Shaping a nanobody against a YodL-like protein

A loop tyrosine sat in the middle of this site on a YodL-like protein from Bacillaceae, offering a nanobody both a flat aromatic ring and a polar hydroxyl. Around it lay more loops and a helix carrying a phenylalanine and an asparagine. All structures and binding outcomes here are predictions, with no measured affinities behind them.

The target sequence: MLEKIIRPKSYTKTYDVTIFQTPQFGQRKGYEKVYRMAVPAQDRMEALNQTFRLFNVPDRMPGDYKGRYITTGDIIFIDEGRRGHFYFRLEPGGWREVNRVIIR

The starting nanobody: EVQLVESGGGVVQPGRSLRLSCAASGFTISDYILHWVRQAPGKGLEWIGNIHYGGFKVYNPSLKSLVTISRDDSTNTLYLQMNSLRAEDTAIYYCARPDVNKPARGLGFDSWGKGTLVTVSS

This is the structural model for those sequences.
């Protein structure tokens, strides 16, 4: 449930995030949507990091989550509407912006 | 053969600190996400936290002020530092390696240690 996510104040935004994972860990293509949710955060990096943390706490992740722990190789899509569409892959050392085509 | 062996448990007084170790063999710990979990007497499993390939750490928010996970890749050993221990921290503590292809929710671990008992008692 979203009740564990801090509700935004006037200085935070709500980010529309979608988690993509390959069907098997270690695959380099064939990403599928695994989950979509709203994440309150001050910027994209915070939204990515909060999403990472939420989906690595077994008793805090949404009850209908059927994906793996978020880890290296996974992609988070952030939909900012007119401001753009951003894809980030988790790599050693942090999040790296990647091209939408890599999901195919 | 994959093995995880916890050690460092024992009887401690409330308010004290304790460091647990998890010695891994049969795999390289920096290639996996590794978890600490615990089970208090008569209770279910409680997740403590994990450490990822690149060294990222995630903690159970209820415990994050009390615990620190670390890793020594040269000795292939995972650590759990626990501070300000309370009676409710009495439990068997396990380290665990996930099955990387199973869903995170539920029991997605393919290897567990036998556990080490921590008893917090005056």
């Amino acid at each position: 449930m979203l009740e564990k996510i801090i509700r935004p104040k006037s200085y935070t935004k709500t980010y529309d995030v979608t988690i993509f994972q390959t069907p098997q860990f270690g695959q380099r293509k064939g990403y599928e949507k695994v989950y979509r949710m709203a994440v309150p955060a001050q910027d994209r990096m915070e939204a990515l990091n909060q999403t990472f943390r939420l989906f690595n706490v077994p008793d805090r992740m949404p009850g209908d989550y059927k994906g793996r722990y978020i880890t290296t190789g996974d992609i988070i899509f952030i939909d900012e509407g007119r401001r753009g569409h951003f894809y980030f892959r988790l790599e050693p050392g942090g999040w790296r912006e990647v091209n939408r085509v890599i999901i195919r | 053969e994959v093995q995880l062996v916890e050690s460092g448990g024992g009887v401690v007084q409330p308010g004290r600190s304790l460091r647990l170790s998890c010695a891994a063999s049969g795999f390289t710990i920096s290639d996996y996400i590794l978890h600490w979990v615990r089970q208090a007497p008569g209770k279910g499993l409680e997740w403590i936290g994990n450490i990822h390939y690149g060294g990222f750490k995630v903690y159970n928010p209820s415990l994050k002020s009390l615990v620190t996970i670390s890793r020594d890749d040269s000795t292939n050993t995972l650590y759990l530092q626990m501070n300000s221990l309370r009676a409710e921290d009495t439990a068997i503590y396990y380290c665990a390696r996930p099955d990387v292809n199973k869903p995170a929710r539920g029991l997605g671990f393919d290897s567990w240690g036998k556990g080490t008992l921590v008893t917090v008692s005056s």

Residues are numbered sequentially along each chain, not by an antibody scheme. At the start, the nanobody's CDR1 loop met that tyrosine, target Y69, while CDR2 covered target F52 and N56 on the helix. CDR3 reached the loops around target F25 and M61. Each candidate was made from the parent sequence, meaning the best design so far, and compared with it.

The first swap was A104L in CDR3. The alanine nestled against target M61, R68 and Y69, its backbone hydrogen-bonded to that of target G67. Computed binding went down. The candidate could not be placed reliably, perhaps because leucine needed more room than the closely paired backbones allowed.

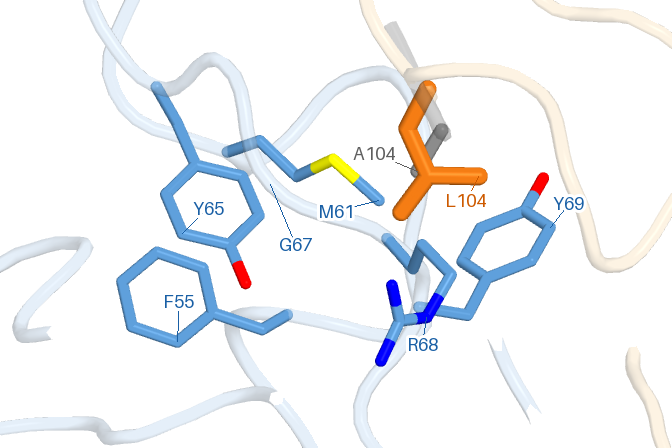
A104L near target M61, G67 and Y69, with the old side chain gray, the new one orange and target residues blue. In every panel, a dashed line is a polar contact in that particular model; some don't hold up in repeat predictions, and the text doesn't count them.

In CDR1, I33F put an aromatic ring in place of an isoleucine that rested on target T71. This sent computed binding down and left the binding mode uncertain. The ring may have fitted poorly in a space suited to isoleucine's shape.

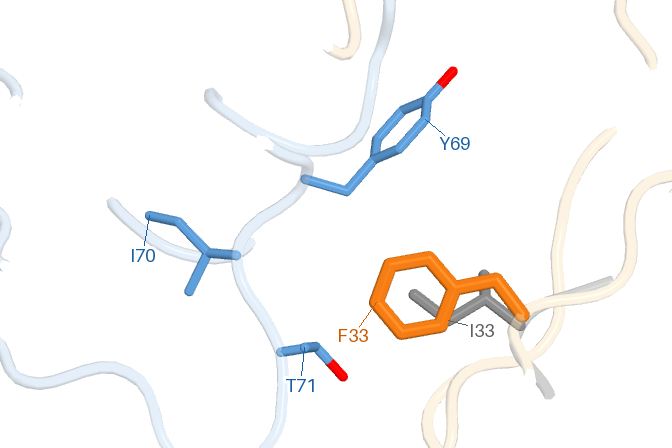
I33F beside target Y69, I70 and T71.

N50L replaced a CDR2 asparagine that hydrogen-bonded to target N56. Computed binding fell, and no dependable complex emerged. Leucine is similar in size but its side chain cannot hydrogen-bond, so it probably left the target's amide short of a partner.

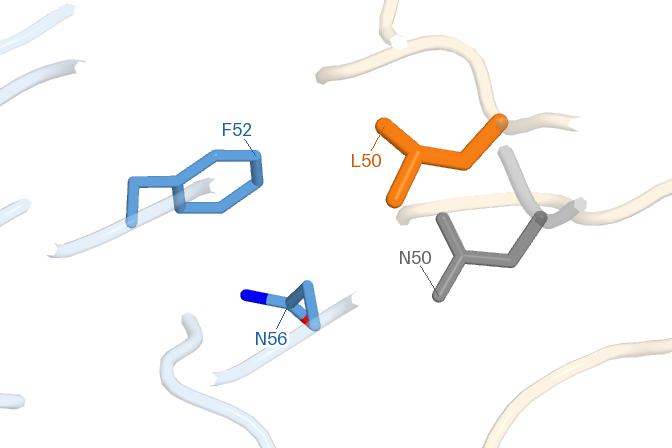
N50L with target F52 and N56.

V100L lengthened a CDR3 side chain lying against target F25. Computed binding went up, and this candidate became the parent sequence. Leucine kept the contact, and binder I33 now also touched target Y69. The extra reach plausibly let the side chain sit more comfortably on the phenylalanine ring.

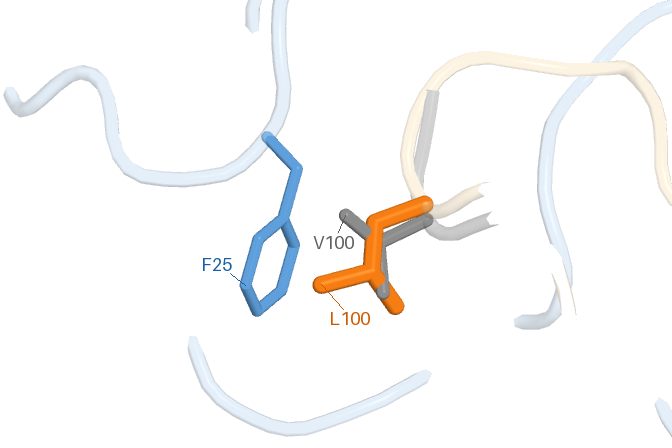
V100L next to target F25.

N50D gave the binder's hydrogen-bond partner for target N56 a negative charge. Down went computed binding, by a wide margin, with no trustworthy structure to inspect. Aspartate keeps asparagine's shape but, like leucine, lacks a side-chain hydrogen-bond donor. Burying a charge may have added to the cost.

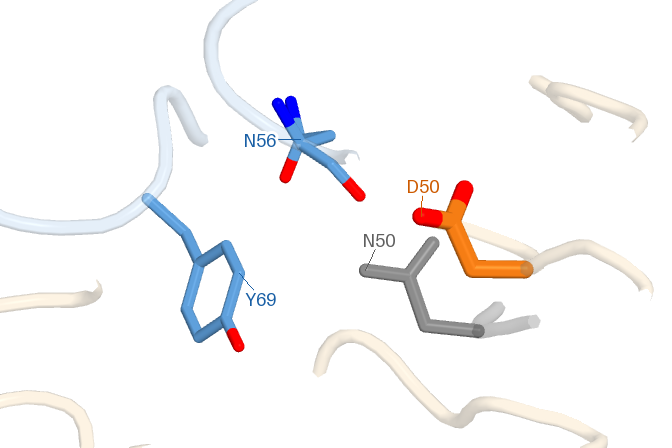
N50D with target N56 and Y69.

One candidate combined H35F, at a CDR1 histidine touching target Y69, with L100A, at the leucine on target F25. Computed binding dropped steeply, and the nanobody's position was unresolved. Losing histidine's polar nitrogens or leucine's reach could each have hurt, but the pair did not separate them.

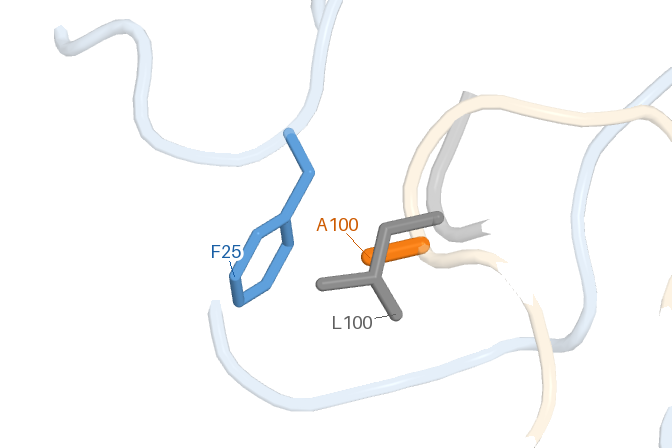
L100A, one of the paired swaps, beside target F25.

I33L moved a methyl branch in the side chain that now contacted target Y69 and T71. Computed binding went far down. There was no reliable arrangement to read contacts from, but the result suggested that shape mattered here, since size and greasiness hardly changed.

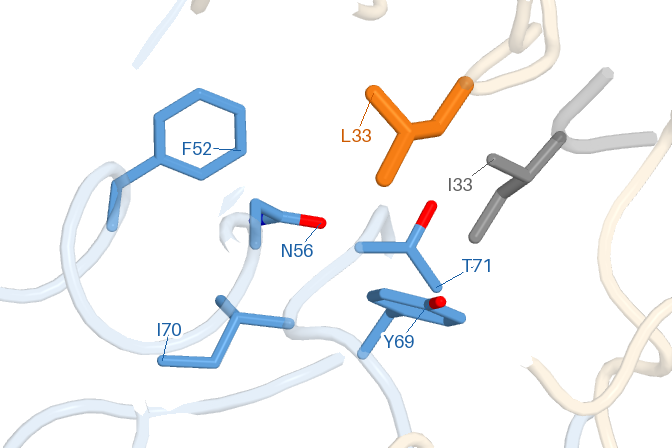
I33L among target F52, N56, Y69 and T71.

H52W enlarged a CDR2 histidine that pressed against target F52 and T71 and hydrogen-bonded to target N56 and T71. The result was a large fall in computed binding, without a convincing docked structure. Tryptophan was probably too bulky, and its ring cannot both donate and accept hydrogen bonds as histidine's can.

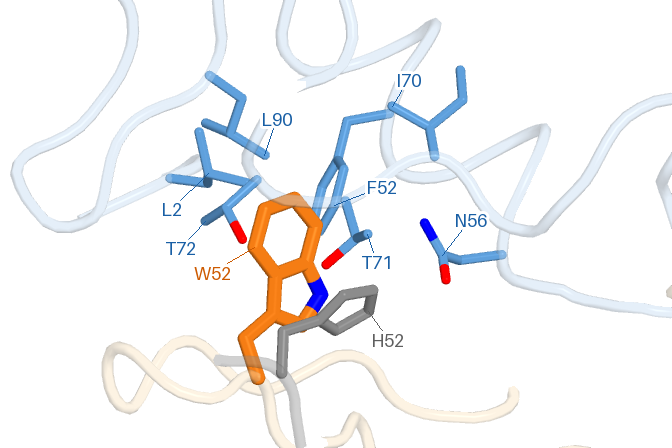
H52W laid onto the earlier design's pose, near target F52, N56 and T71.

Y59S and A104F came together. The CDR2 tyrosine only grazed target V57, whereas the alanine lay against target M61, R68 and Y69, with backbone hydrogen bonds to target G67 and Y69. Computed binding went down sharply, and the complex was poorly defined. Crowding at binder position 104 would fit the A104L result, though the serine may have contributed.

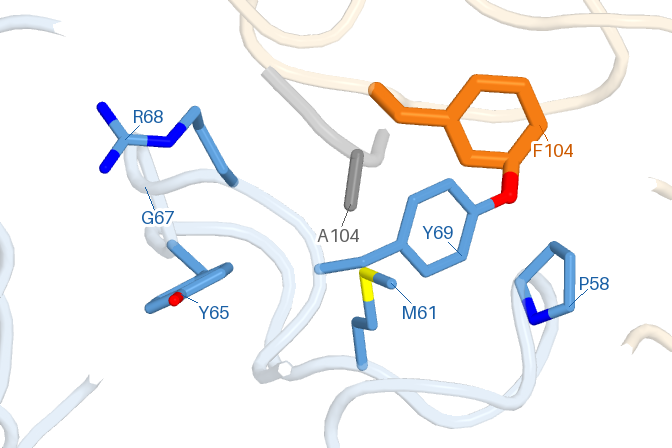
A104F, one of the paired swaps, amid target M61, Y65, G67 and Y69.

L34M changed a CDR1 residue with no lasting target contact. Computed binding rose, so the swap joined the parent sequence. Methionine made no steady contact either, leaving the gain unexplained by the interface.

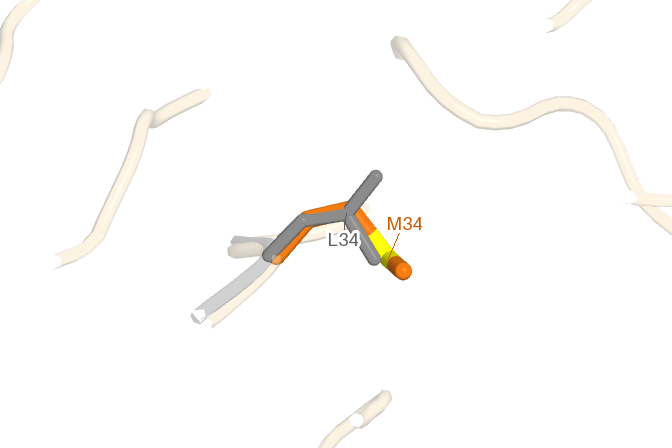
L34M, with no target residue close enough to draw.

A104N brought a polar amide to the alanine's spot against target M61, R68 and Y69, beside the backbone bond to target G67. It drove computed binding far down, and no clear placement was found. Aliphatic, aromatic and polar replacements had all appeared in weaker-ranked candidates, pointing to size as the likely problem.

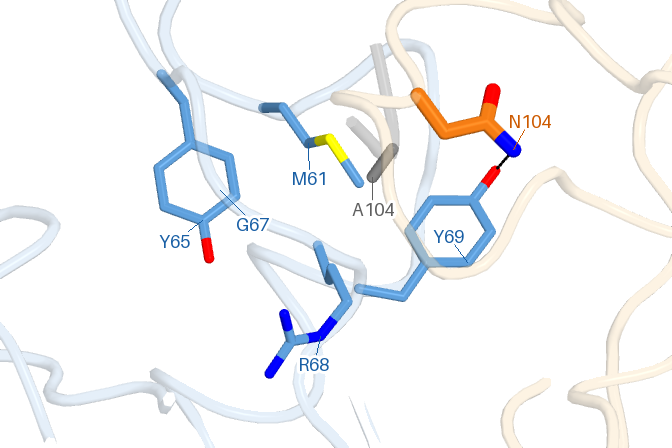
A104N surrounded by target M61, Y65, G67, R68 and Y69.

H35W set a larger ring where the binder's histidine met target Y69. Computed binding fell a long way. Tryptophan touched target P58 as well as Y69, and new hydrogen bonds joined binder W47 to target D59 and the binder's L100 backbone to target R68. However, W47 came off target N56, and binder N50 switched its hydrogen bond from that residue's side chain to its backbone. The disturbance around this asparagine may have outweighed the added contacts.

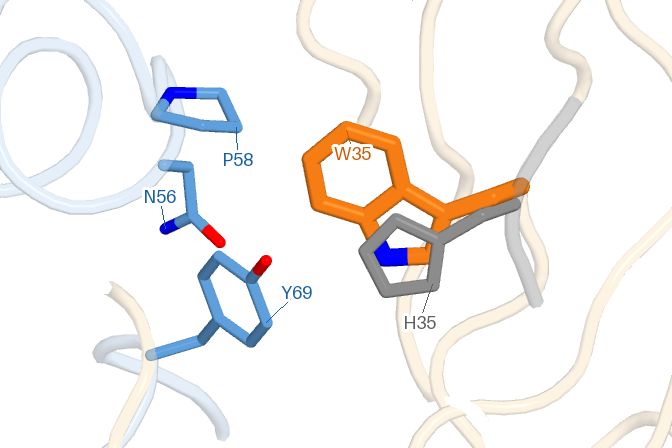
H35W with target N56, P58 and Y69.

P98K replaced a CDR3 proline that had no consistent contact with the target. Up went computed binding, and the lysine was carried forward. It lay against target Y69, while binder L107 lost a contact with target P58. Lysine's long chain and positive charge both suit an aromatic ring, which may explain the gain, though removing proline could also have relaxed the loop.

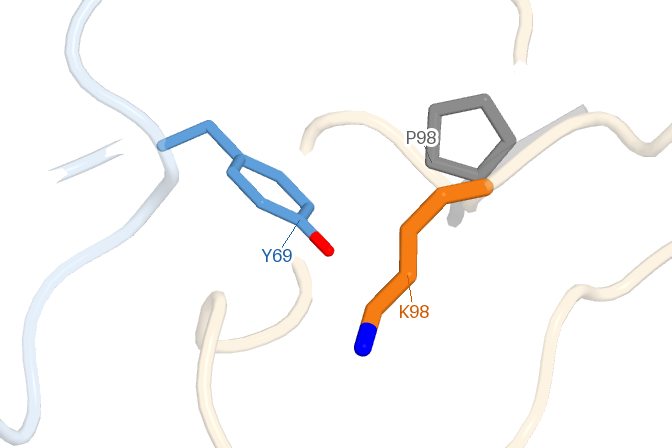
P98K beside target Y69.

Another candidate paired Y59E, at the tyrosine brushing target V57, with L107G, at a CDR3 leucine now without a regular target partner. Computed binding went up, and both swaps entered the parent sequence. Neither new residue held a target contact, so the reason was unclear and neither could be credited alone.

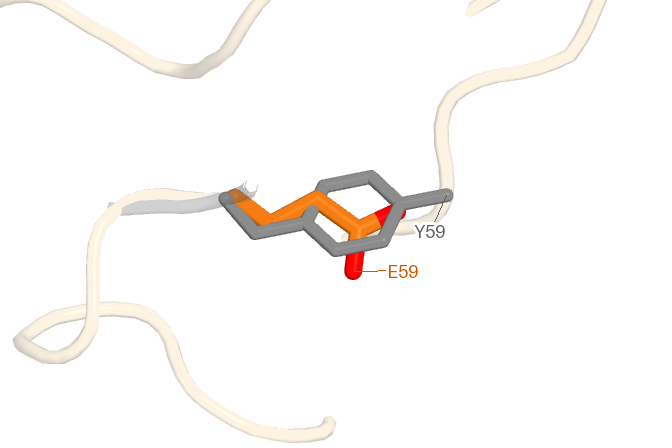
Y59E, one of the paired swaps, with no target residue near enough to show.

V58A trimmed a CDR2 valine that leaned on the helix at target F52, R53 and N56. Computed binding stayed about level, and the parent sequence kept valine. Alanine reached only target N56, suggesting that the other contacts added little.

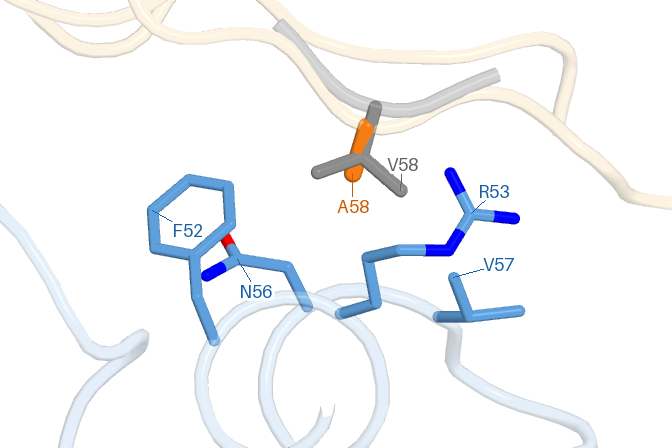
V58A facing target F52, R53, N56 and V57.

F56T removed a CDR2 ring that spanned target F52, L90, E91, P92 and G94. Computed binding plunged. Threonine retained only target F52. Elsewhere, binder N101 gained contact with target Q24, and binder A104 lost one with target Y65. The short side chain apparently could not bridge from the helix to the neighboring strand and loop.

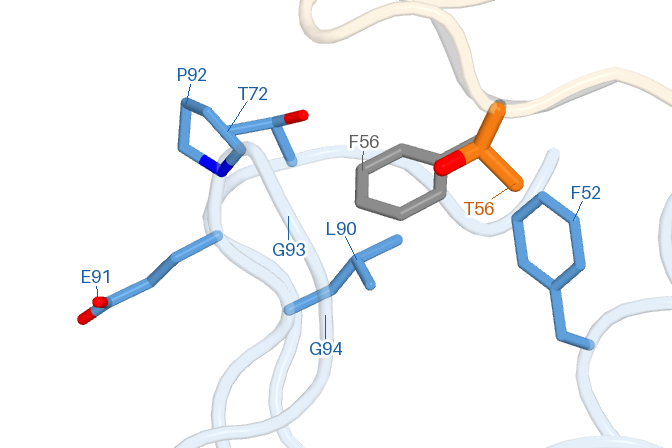
F56T with target F52, L90, E91, P92 and G94.

I33L was then tried in the updated parent sequence, where isoleucine still touched target Y69 and T71. Computed binding went down, less severely than before. Leucine held target Y69 but lost T71, while binder N101 picked up target Q24. Isoleucine's branch near the backbone probably helped it reach the threonine.

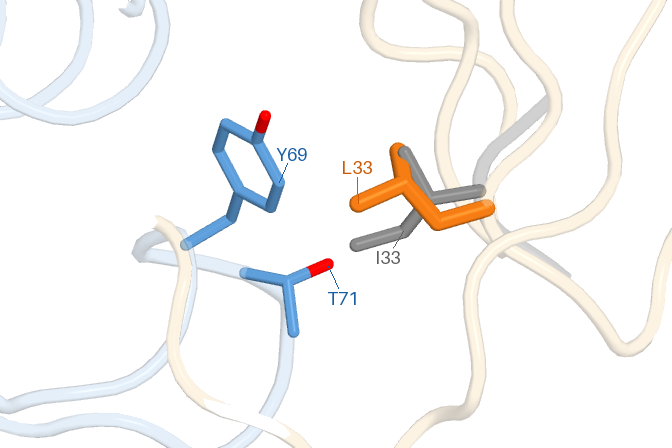
I33L next to target Y69 and T71.

Y53H shrank a CDR2 tyrosine that covered target T72 and P92 and made a backbone hydrogen bond to that threonine. The swap brought computed binding down. Histidine only skimmed target T72, and binder I33 lost target T71, although the binder's L100 backbone gained a hydrogen bond to target R68. The larger ring likely helped seat this edge of the interface.

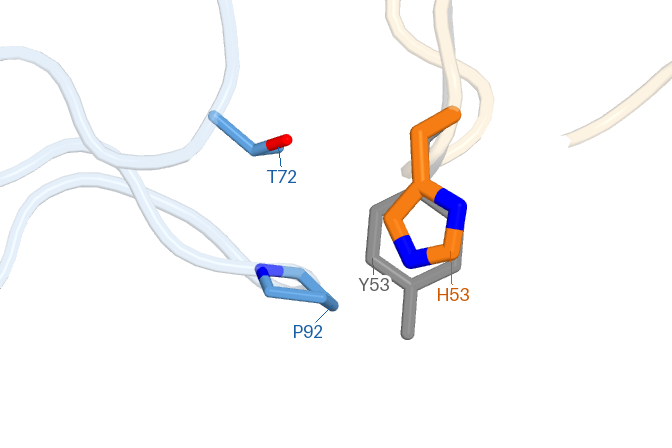
Y53H near target T72 and P92.

L100P put proline in place of the CDR3 leucine on target F25. Computed binding declined. Proline still touched the ring, but binder A104 lost target Y65. Like valine, proline has less reach than leucine, and its constrained backbone may also have shifted the loop.

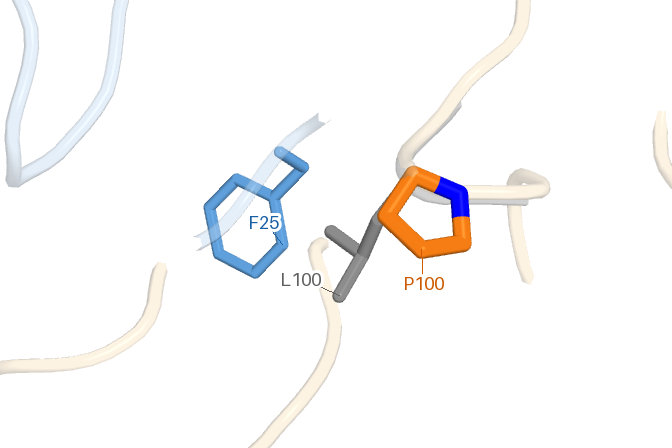
L100P beside target F25.

The best design of the series carried L34M, Y59E, P98K, V100L and L107G. Its computed binding was far above that of the start, and its interface was predicted with confidence.

Its sequence: EVQLVESGGGVVQPGRSLRLSCAASGFTISDYIMHWVRQAPGKGLEWIGNIHYGGFKVENPSLKSLVTISRDDSTNTLYLQMNSLRAEDTAIYYCARKDLNKPARGGGFDSWGKGTLVTVSS

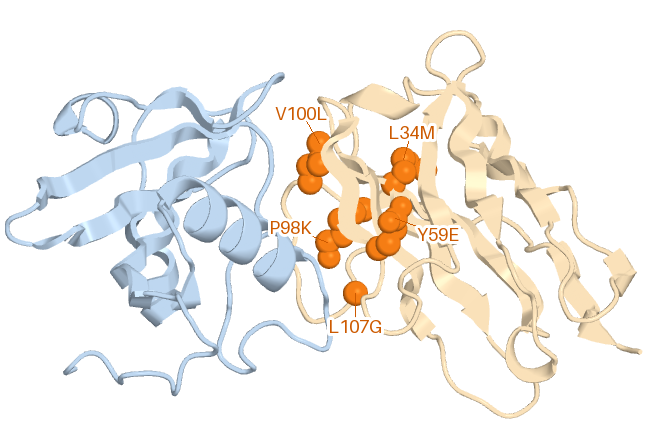
The whole final complex, with the target pale blue, the binder pale orange and side chains that differ from the start as orange spheres.

For this target, the predictions favored a close fit around target Y69: isoleucine at binder position 33, histidine at 35, lysine at 98 and a small alanine at 104, where the backbones paired. At target N56 they favored neutral hydrogen-bonding partners, binder N50 and H52, with the framework's W47 alongside. They also preferred the broad rings of binder Y53 and F56 near target P92, and a leucine at binder position 100 against target F25. Binder position 58 tolerated a smaller residue, while binder M34 and the E59 and G107 pair were favored without steady target contacts.

The changes to avoid, by the same predictions, were extra bulk at binder positions 33, 35, 52 and 104, shifted branching at 33, a greasy or acidic residue at 50, and shorter side chains at 53, 56 and 100.